# Side-chain replacements in a nanobody against a bacterial methyltransferase

The target was a bacterial methylated-DNA--protein-cysteine methyltransferase, a DNA repair protein, and the binder was a 120-residue nanobody.

Target sequence: MFWEKNIRDCNFQESDLIKAAYEQLQQYFEGRRKIFDLPLTPQGTEFQLKVWKALQQIPYGTTCSYKDIAEKVGNIKACRAIGMANNRNPIPIFIPCHRVIGADGKLVGYGGGLHIKKRLLEIENVKLKVK

Starting design: EVQLAESGGGLVEPGGSLRLSCAASGRNFVIIASGWGRQAPGKQRELVATIFMSGMIDYVDSVKGRFTISRDNAKNTVYLQMNSLKPEDTAVYYCNALIISGSLYMYTSWGQGTQVTVSS

A model of the two together, with the target as the first chain:
Amino acid sequence: MFWEKNIRDCNFQESDLIKAAYEQLQQYFEGRRKIFDLPLTPQGTEFQLKVWKALQQIPYGTTCSYKDIAEKVGNIKACRAIGMANNRNPIPIFIPCHRVIGADGKLVGYGGGLHIKKRLLEIENVKLKVK
Amino acid sequence: EVQLAESGGGLVEPGGSLRLSCAASGRNFVIIASGWGRQAPGKQRELVATIFMSGMIDYVDSVKGRFTISRDNAKNTVYLQMNSLKPEDTAVYYCNALIISGSLYMYTSWGQGTQVTVSS
């Protein structure tokens, strides 16, 4: 966790941000929101940032493969590295790593990441053919 | 960071009941989902019950009809009412939560665990 610094001013900004995130997440989980409107500033390597930007382009209710993401970042042979970057996404849901199919189902290391990923895809009405 | 504190475990006879509690404390956070997992000796941890922000609830099949998850948002507390307990329910039960911090970074938090033992 990288954000507990500069508490004085960050607390005011973080409180407003978390309030907006709460409202938008509630709407999303209730099926009433498809697009988040929040300032996202994840920190990572140049490669990670490229991958996370590519993830953000996956539309609500659709999925793509790691190969699709590799093509978007201009490195078709990078599927393992893309899988690792996807797995290190610090802002899941808002950066929709759950929309990439073929992952082992881990989401933020939650013990049963497939369970959460399946629920998110169900909220978005994604039809999975074979499990 | 957000701290999770479980309570309510113990030794109970088959057919008995226990109620587990898990209180979350901290500042500037949102809980997206919370619930309970368990780990029996020699087995992998499994999710037991999850309650989402919307109020949607998931249970693993083996506890449906016997366990009930609930929450008190004012106290930031989630509960697991366990009825009709069986020896196969014996495990360490862990509270968990999927949390968003004030910078929108997301992480999973787990409690220390509470032992539930069902034996005659």
């Amino acid at each position: 966790m990288f954000w507990e610094k500069n508490i004085r001013d960050c607390n005011f900004q973080e409180s407003d941000l978390i309030k907006a995130a709460y409202e938008q997440l509630q709407q999303y989980f209730e099926g009433r929101r498809k697009i988040f409107d929040l300032p996202l500033t994840p920190q990572g390597t140049e490669f990670q940032l490229k991958v996370w930007k590519a993830l953000q382009q996956i539309p609500y209710g659709t999925t793509c493969s790691y190969k699709d993401i590799a093509e978007k970042v201009g490195n078709i042979k990078a599927c393992r590295a893309i899988g690792m970057a996807n797995n290190r996404n610090p802002i899941p849901i808002f950066i929709p790593c759950h929309r990439v199919i073929g992952a082992d189902g881990k989401l933020v290391g939650y013990g049963g990441g497939l369970h959460i990923k399946k629920r998110l895809l169900e909220i978005e009405n994604v039809k999975l053919k074979v499990k | 960071e957000v701290q999770l504190a479980e309570s309510g475990g113990g030794l109970v006879e088959p057919g008995g009941s226990l109620r587990l509690s898990c209180a979350a404390s901290g500042r500037n956070f949102v809980i997206i989902a919370s619930g309970w997992g368990r780990q029996a000796p020699g087995k992998q941890r499994e999710l037991v019950a999850t309650i989402f922000m919307s109020g949607m609830i998931d249970y693993v099949d083996s506890v449906k009809g016997r366990f009930t998850i609930s929450r008190d948002n004012a106290k930031n507390t989630v509960y697991l009412q366990m009825n009709s307990l069986k020896p196969e329910d014996t495990a360490v039960y862990y509270c968990n939560a999927l949390i968003i911090s004030g910078s929108l970074y997301m992480y999973t938090s787990w409690g220390q665990g509470t032992q539930v033992t069902v034996s005659s």

Every structure here was predicted, and every binding outcome was computed from those structures rather than measured. Residues are numbered sequentially along each chain, not by an antibody scheme.

The starting design lay across a largely hydrophobic face of the target. CDR1 and CDR2 covered target helix residues Y22, L25 and F29, while CDR2 also reached H115, I116 and R119 on another helix. CDR3 met target L17, L38 and the loop from P90 to F94, where binder M106 made a backbone-to-backbone hydrogen bond with P90. A script chose the replacements, and each design was built from and compared with the incumbent, the best design up to that point.

## CDR3 and the adjoining CDR2 strand

The first design was F52->I/S101->Q/L104->G/Y107->R. Binder F52 had rested on target F29, I116 and R119, and binder L104 on target L17, L38 and F94. S101 had grazed target I18, and Y107 had no consistent partner. The variant was predicted to bind far less strongly. No reliable pose emerged. Shrinking two hydrophobic contact residues was a plausible cause, though no single replacement could be blamed.

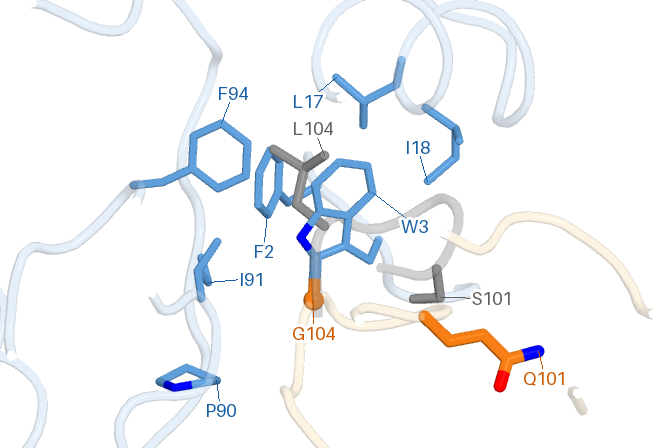
L104->G and S101->Q near target L17, I18 and F94, with old side chains gray, new ones orange and target residues blue. These views use one predicted model apiece and draw its polar contacts as dashes; the text goes by what most predictions agree on, which may be fewer bonds.

T50->N changed a CDR2 threonine that hydrogen-bonded to target H115. It was expected to leave the complex about as strong as before. Asparagine only brushed target H115 and I116, suggesting that the hydrogen bond contributed little. The replacement was not kept.

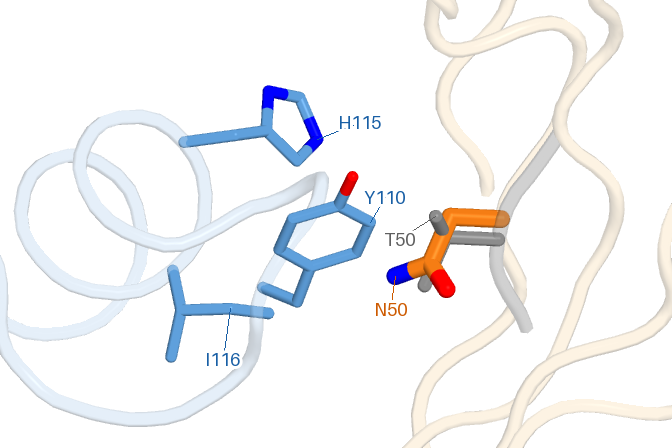
T50->N beside target Y110, H115 and I116.

L98->W/I100->P/L104->N fell entirely within CDR3. L98 had skimmed target I116, I100 had lain against target L25 and F94, and L104 against target L17, L38 and F94. The predicted effect on binding was a large reduction, and the nanobody could not be placed reliably. A polar amide may have suited the greasy patch poorly, but proline's restricted backbone or tryptophan's bulk could also have been responsible.

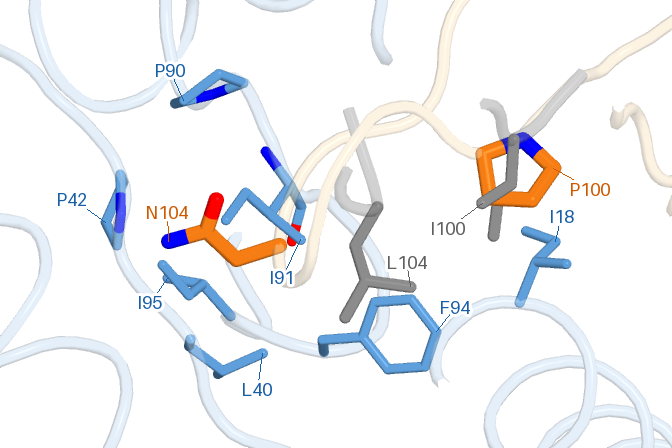
L104->N and I100->P laid onto the earlier design's pose, near target I18, I91 and F94.

N96->F altered a residue at the base of CDR3 that made no lasting contact with the target. The variant was predicted to bind about as strongly as the incumbent. The ring found no steady partner either, so its added hydrophobic surface apparently went unused. The starting design remained the incumbent.

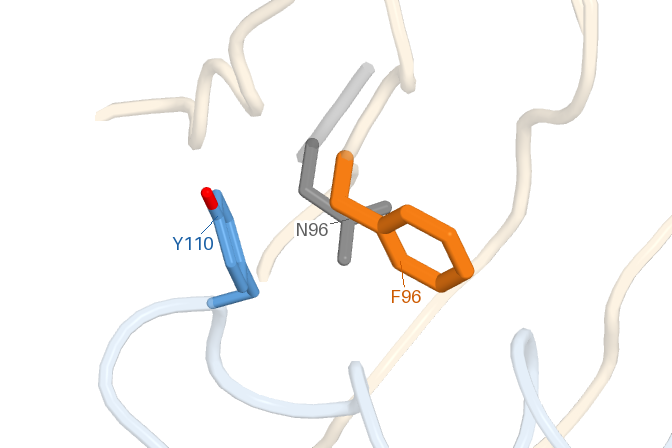
N96->F with target Y110.

## CDR2 around target F29 and R119

S54->D replaced a binder serine that lay against target F29. It was expected to strengthen the complex. Aspartate kept that contact and formed a salt bridge with target R119, while binder D58 lost its own bridge to that arginine. Binder N28 also settled against target S15. The gain may have come from a better-placed negative charge. This design became the incumbent.

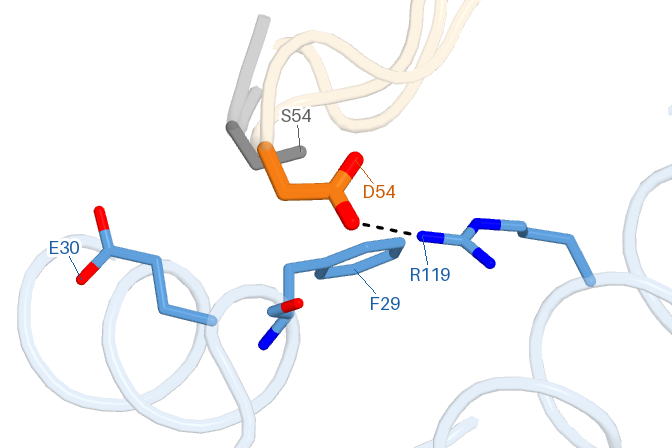
S54->D with target F29, E30 and R119.

F52->S exchanged the binder ring that spanned target F29, I116 and R119. Judged against the incumbent, the predicted effect was a reduction in binding. Serine held no steady contact, and framework residue L47 came away from target H115, although binder Y105 gained contact with target P42. The large ring had probably filled a space between the helices that serine could not. F52 stayed.

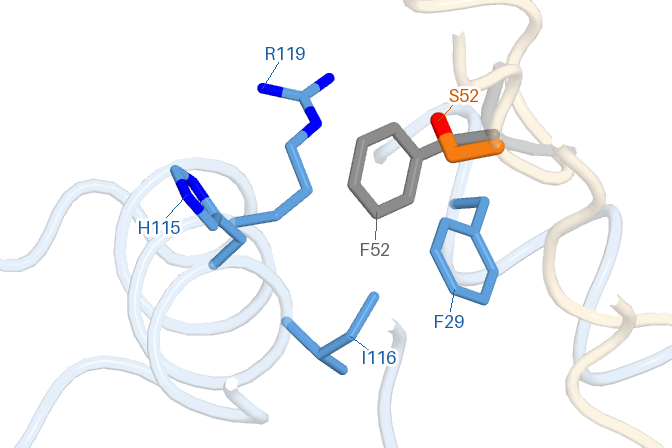
F52->S among target F29, H115, I116 and R119.

## The binder loops along target E14 to Y22

G102->P changed a CDR3 glycine that lightly touched target E14, L17 and I18. The variant was modelled as binding about as strongly. Proline rested on target E14, and binder V30 reached target I18. The loop evidently accepted a stiffer residue without clear benefit, and the replacement was not carried forward.

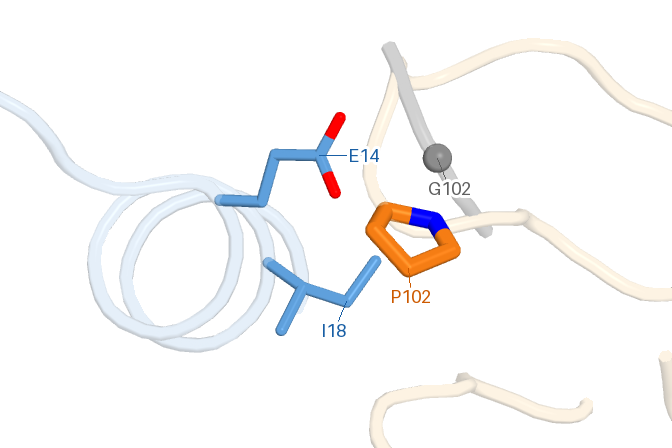
G102->P beside target E14 and I18.

S101->I altered the neighboring binder serine, which grazed target I18. It was expected to leave the complex essentially unchanged. Isoleucine made equally faint contact, although binder V30 and I100 closed onto I18. Position 101 seemed too peripheral to profit from a hydrophobic side chain, and serine was retained.

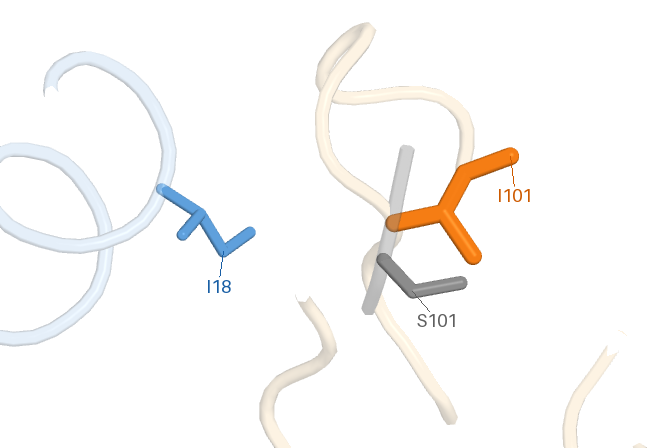
S101->I beside target I18.

## Across all three CDRs

In V30->S/F52->D/I100->R/Y105->N, binder V30 had touched target Y22, F52 had spanned target F29, I116 and R119, and I100 had met target F94. Y105 had lain on target P90 and I91 and hydrogen-bonded to the backbone of Q43. The predicted effect was a large reduction in binding, with no dependable pose. Polar and charged groups, which are costly to bury, probably suited this hydrophobic face poorly, but their separate effects were unresolved.

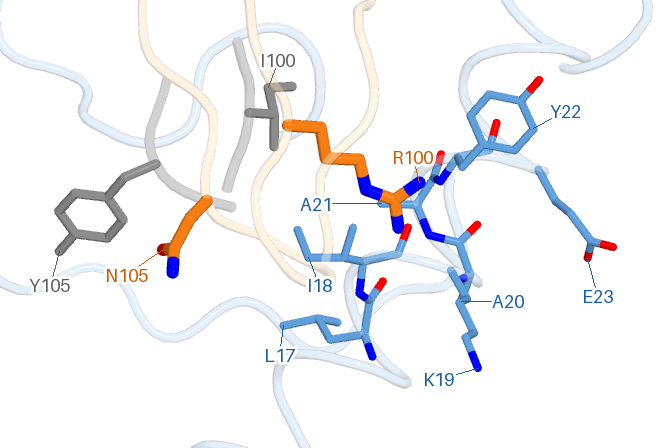
Y105->N and I100->R laid onto the earlier design's pose, with target L17 through E23.

Next came V30->Y/F52->Y/M53->I/D58->E. Binder V30 had touched target Y22, and F52 target F29, I116 and R119. M53 had sat among target Y22, L25, Q26 and F29, while D58 no longer had a steady partner. The variant was predicted to bind more strongly and became the incumbent.

Y30 spread over target I18, K19 and Y22, Y52 kept target F29 and R119, and I53 preserved methionine's contacts. E58 sat near the like charge of target E122. Elsewhere, binder I32, I100 and M106 gained packing while N28 and L98 lost some. Broader coverage of the helix may have explained the gain, which could be credited only to the set.

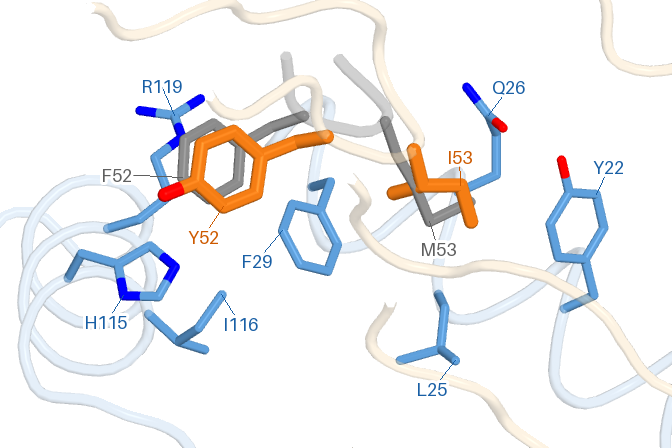
M53->I and F52->Y with target Y22, L25, Q26, F29 and R119.

A33->I/M56->F/G102->P followed. Binder A33 had just reached target I116, M56 had lain along target R119, and G102 had skimmed target E14, L17 and I18. The combination was expected to strengthen the complex, and it became the incumbent.

I33 bridged target F29 and I116, F56 lay against target R119, and P102 met target E14 and I18. Binder T50 regained its hydrogen bond to target H115, while D54 lost its salt bridge and M106 left target I93. Since proline alone had been neutral earlier, fuller packing at 33 or 56 was the likelier explanation, though neither was tested alone.

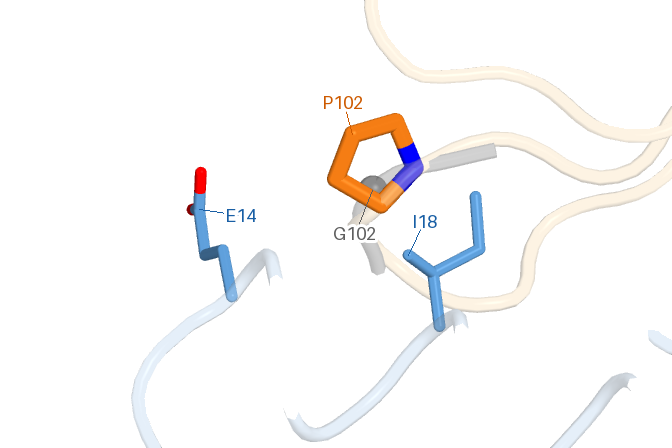
G102->P against target E14 and I18.

## The cleft between the helices and the CDR3 tip

Y52->Q replaced the binder tyrosine, which by then contacted target F29, I116 and R119. The predicted effect on binding, relative to the incumbent, was a reduction. Glutamine still touched F29 and R119 and even hydrogen-bonded to the arginine, but it missed I116, and binder T50 lost its hold on target H115. A new hydrogen bond apparently could not make up for a broad ring, so Y52 stayed.

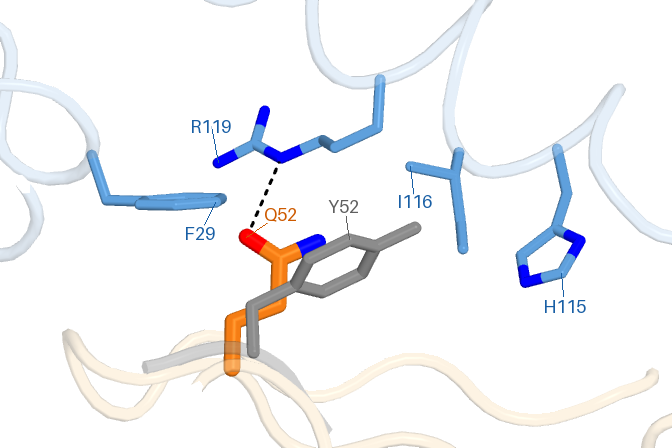
Y52->Q among target F29, H115, I116 and R119.

In I33->V/P102->Y/L104->M, binder I33 had touched target F29 and I116, P102 target E14 and I18, and L104 target L17, A21 and L38. The variant was computed to bind about as strongly and was not adopted. Methionine extended to target L40, I91 and F94, but V33 kept only I116 and Y102 only E14. Binder I100 and M106 also lost some packing. Gains and losses may have cancelled, with methionine preserving the hydrophobic character of position 104.

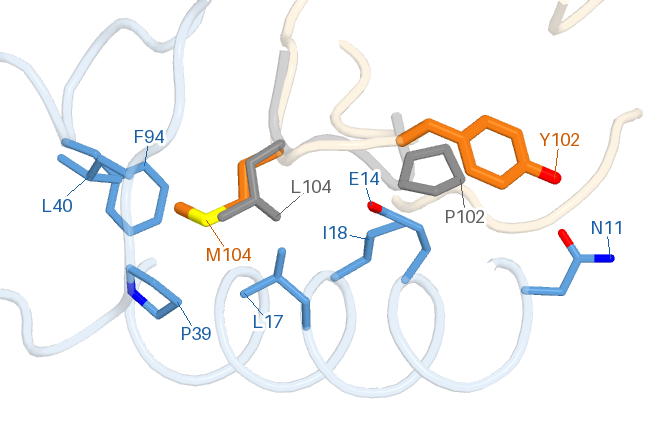
L104->M and P102->Y near target E14, L17, L40 and F94.

## CDR1 and the loop at target P90

The next design was Y30->G/I100->L/Y105->H/M106->Q. Binder Y30 had covered target I18, K19 and Y22, and I100 target I18 and F94. Y105 had met target P42, P90, I91 and the Q43 backbone, and M106 target L25, P92, F94 and the P90 backbone. The set was expected to leave the complex much as it was, and it was not kept.

G30 made only faint contact, L100 lay on target I18, A21 and Y22, and H105 retained target P90 and I91. Q106 preserved the backbone bond and added a hydrogen bond to the backbone of target P92, perhaps offsetting the lost packing.

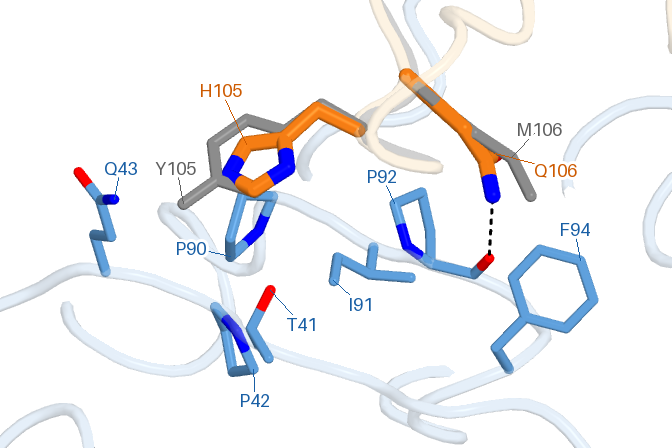
Y105->H and M106->Q with target P42, Q43, P90, I91 and P92.

In N28->G/Y30->K/T108->L, binder N28 had grazed target I18, Y30 had covered target I18, K19 and Y22, and T108 had brushed target Y110 and G111. The predicted effect on binding was neutral, so the incumbent stood. K30 lay along target I18 and Y22, while G28 and L108 remained marginal. Taken with the glycine variant, this suggested that position 30 did not need a ring.

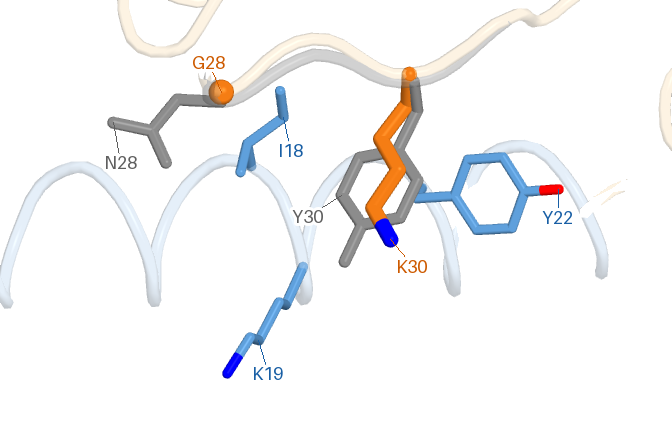
Y30->K and N28->G near target I18, K19 and Y22.

In I31->L/Y52->H/D54->S/M106->V, binder I31 had skimmed target Y22, Y52 had spanned target F29, I116 and R119, and D54 had touched target F29. M106 had packed against target L25, P92 and F94 and bonded to the P90 backbone. The variant was predicted to bind far less strongly and was set aside.

L31 stayed marginal, and S54 touched target F29 and E30. H52 lost target I116, and binder T50 left target H115, as with glutamine at 52. V106 kept only target P92 and the backbone bond. The smaller, more polar ring and the reversal at 54 were both plausible contributors, but neither was isolated.

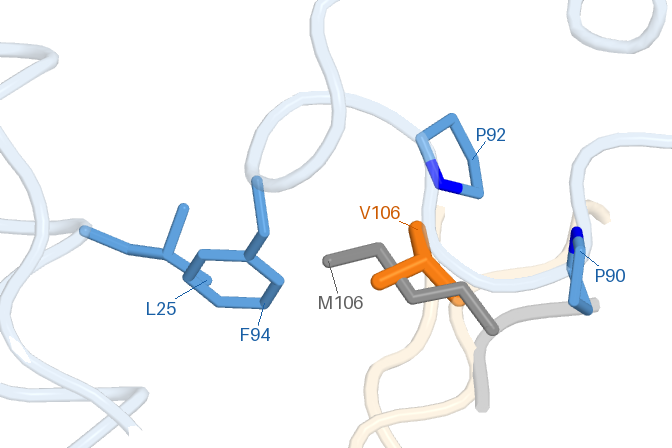
M106->V with target L25, P90, P92 and F94.

F29->L changed the binder's own F29, in CDR1, which made only glancing contact with target I18. It was expected to leave the complex about as strong. Leucine faintly touched target F2, and the backbone of binder I31 gained a hydrogen bond to target Y22. The position appeared peripheral, and the replacement was not kept.

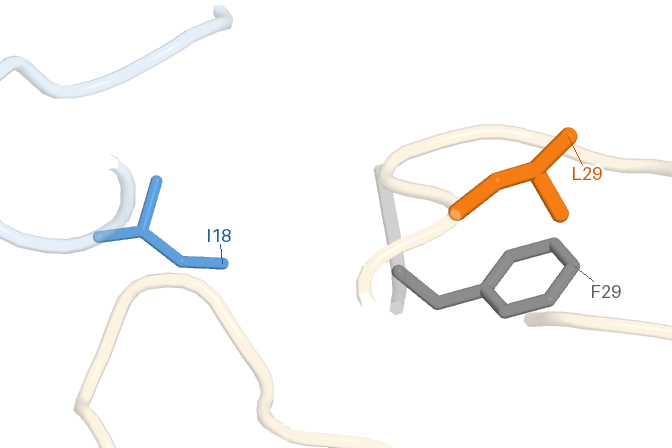
Binder F29->L near target I18.

In S101->T/Y105->N/M106->Q, binder S101 had grazed target I18, Y105 had engaged target P42, Q43, P90 and I91, and M106 target L25, P90, P92 and F94. The predicted effect on binding was neutral, and the incumbent stood. T101 stayed marginal, and N105 only brushed target P90 and I91. Q106 again bonded to the backbone at target P90 and P92, while binder L104 gained target F94. These contacts may have compensated for the missing tyrosine.

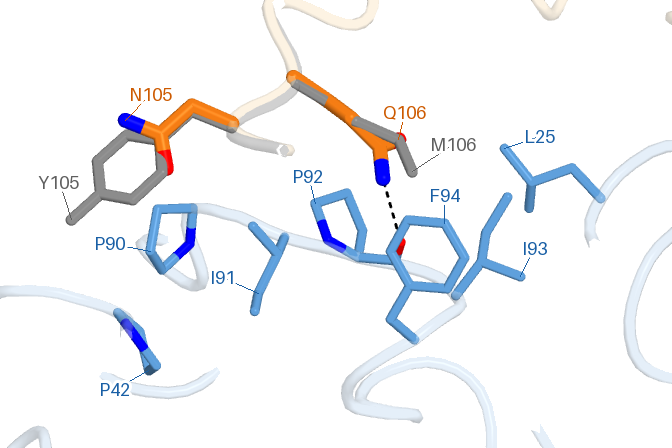
M106->Q and Y105->N with target P42, P90, I91, P92 and F94.

## What the predictions favor

The best design overall carried V30->Y/A33->I/F52->Y/M53->I/S54->D/M56->F/D58->E/G102->P. It had a confidently modelled interface and was predicted to bind far more strongly than the starting design.

Final design: EVQLAESGGGLVEPGGSLRLSCAASGRNFYIIISGWGRQAPGKQRELVATIYIDGFIEYVDSVKGRFTISRDNAKNTVYLQMNSLKPEDTAVYYCNALIISPSLYMYTSWGQGTQVTVSS

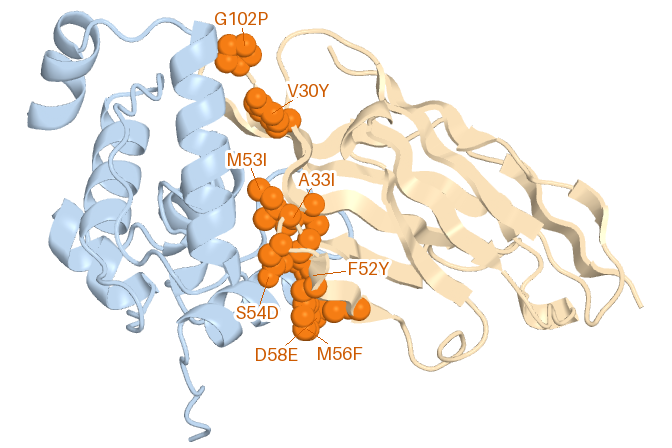
The whole final complex, with the target pale blue, the binder pale orange and side chains that differ from the start as orange spheres.

The predictions favored hydrophobic coverage centered on target F29. Binder position 52 did best with phenylalanine or tyrosine against target F29, I116 and R119, and every design with another residue there fared worse. Around it, the preferred design had isoleucines at 32, 33 and 53 and phenylalanine at 56. Aspartate was favored over serine at 54, although its salt bridge did not persist.

In CDR3, the predictions supported aliphatic side chains at 100 (isoleucine or leucine) and 104 (leucine or methionine), facing the patch around target L17, I18 and F94. The backbone bond from binder 106 to target P90 persisted through side-chain changes, and smaller residues at 105 were tolerated alongside glutamine at 106. Binder positions 28, 29, 30, 96, 101 and 108 offered latitude. The changes to avoid were giving up the large ring at 52 and replacing several hydrophobic residues at 52, 100 and 104 with small, polar or charged ones.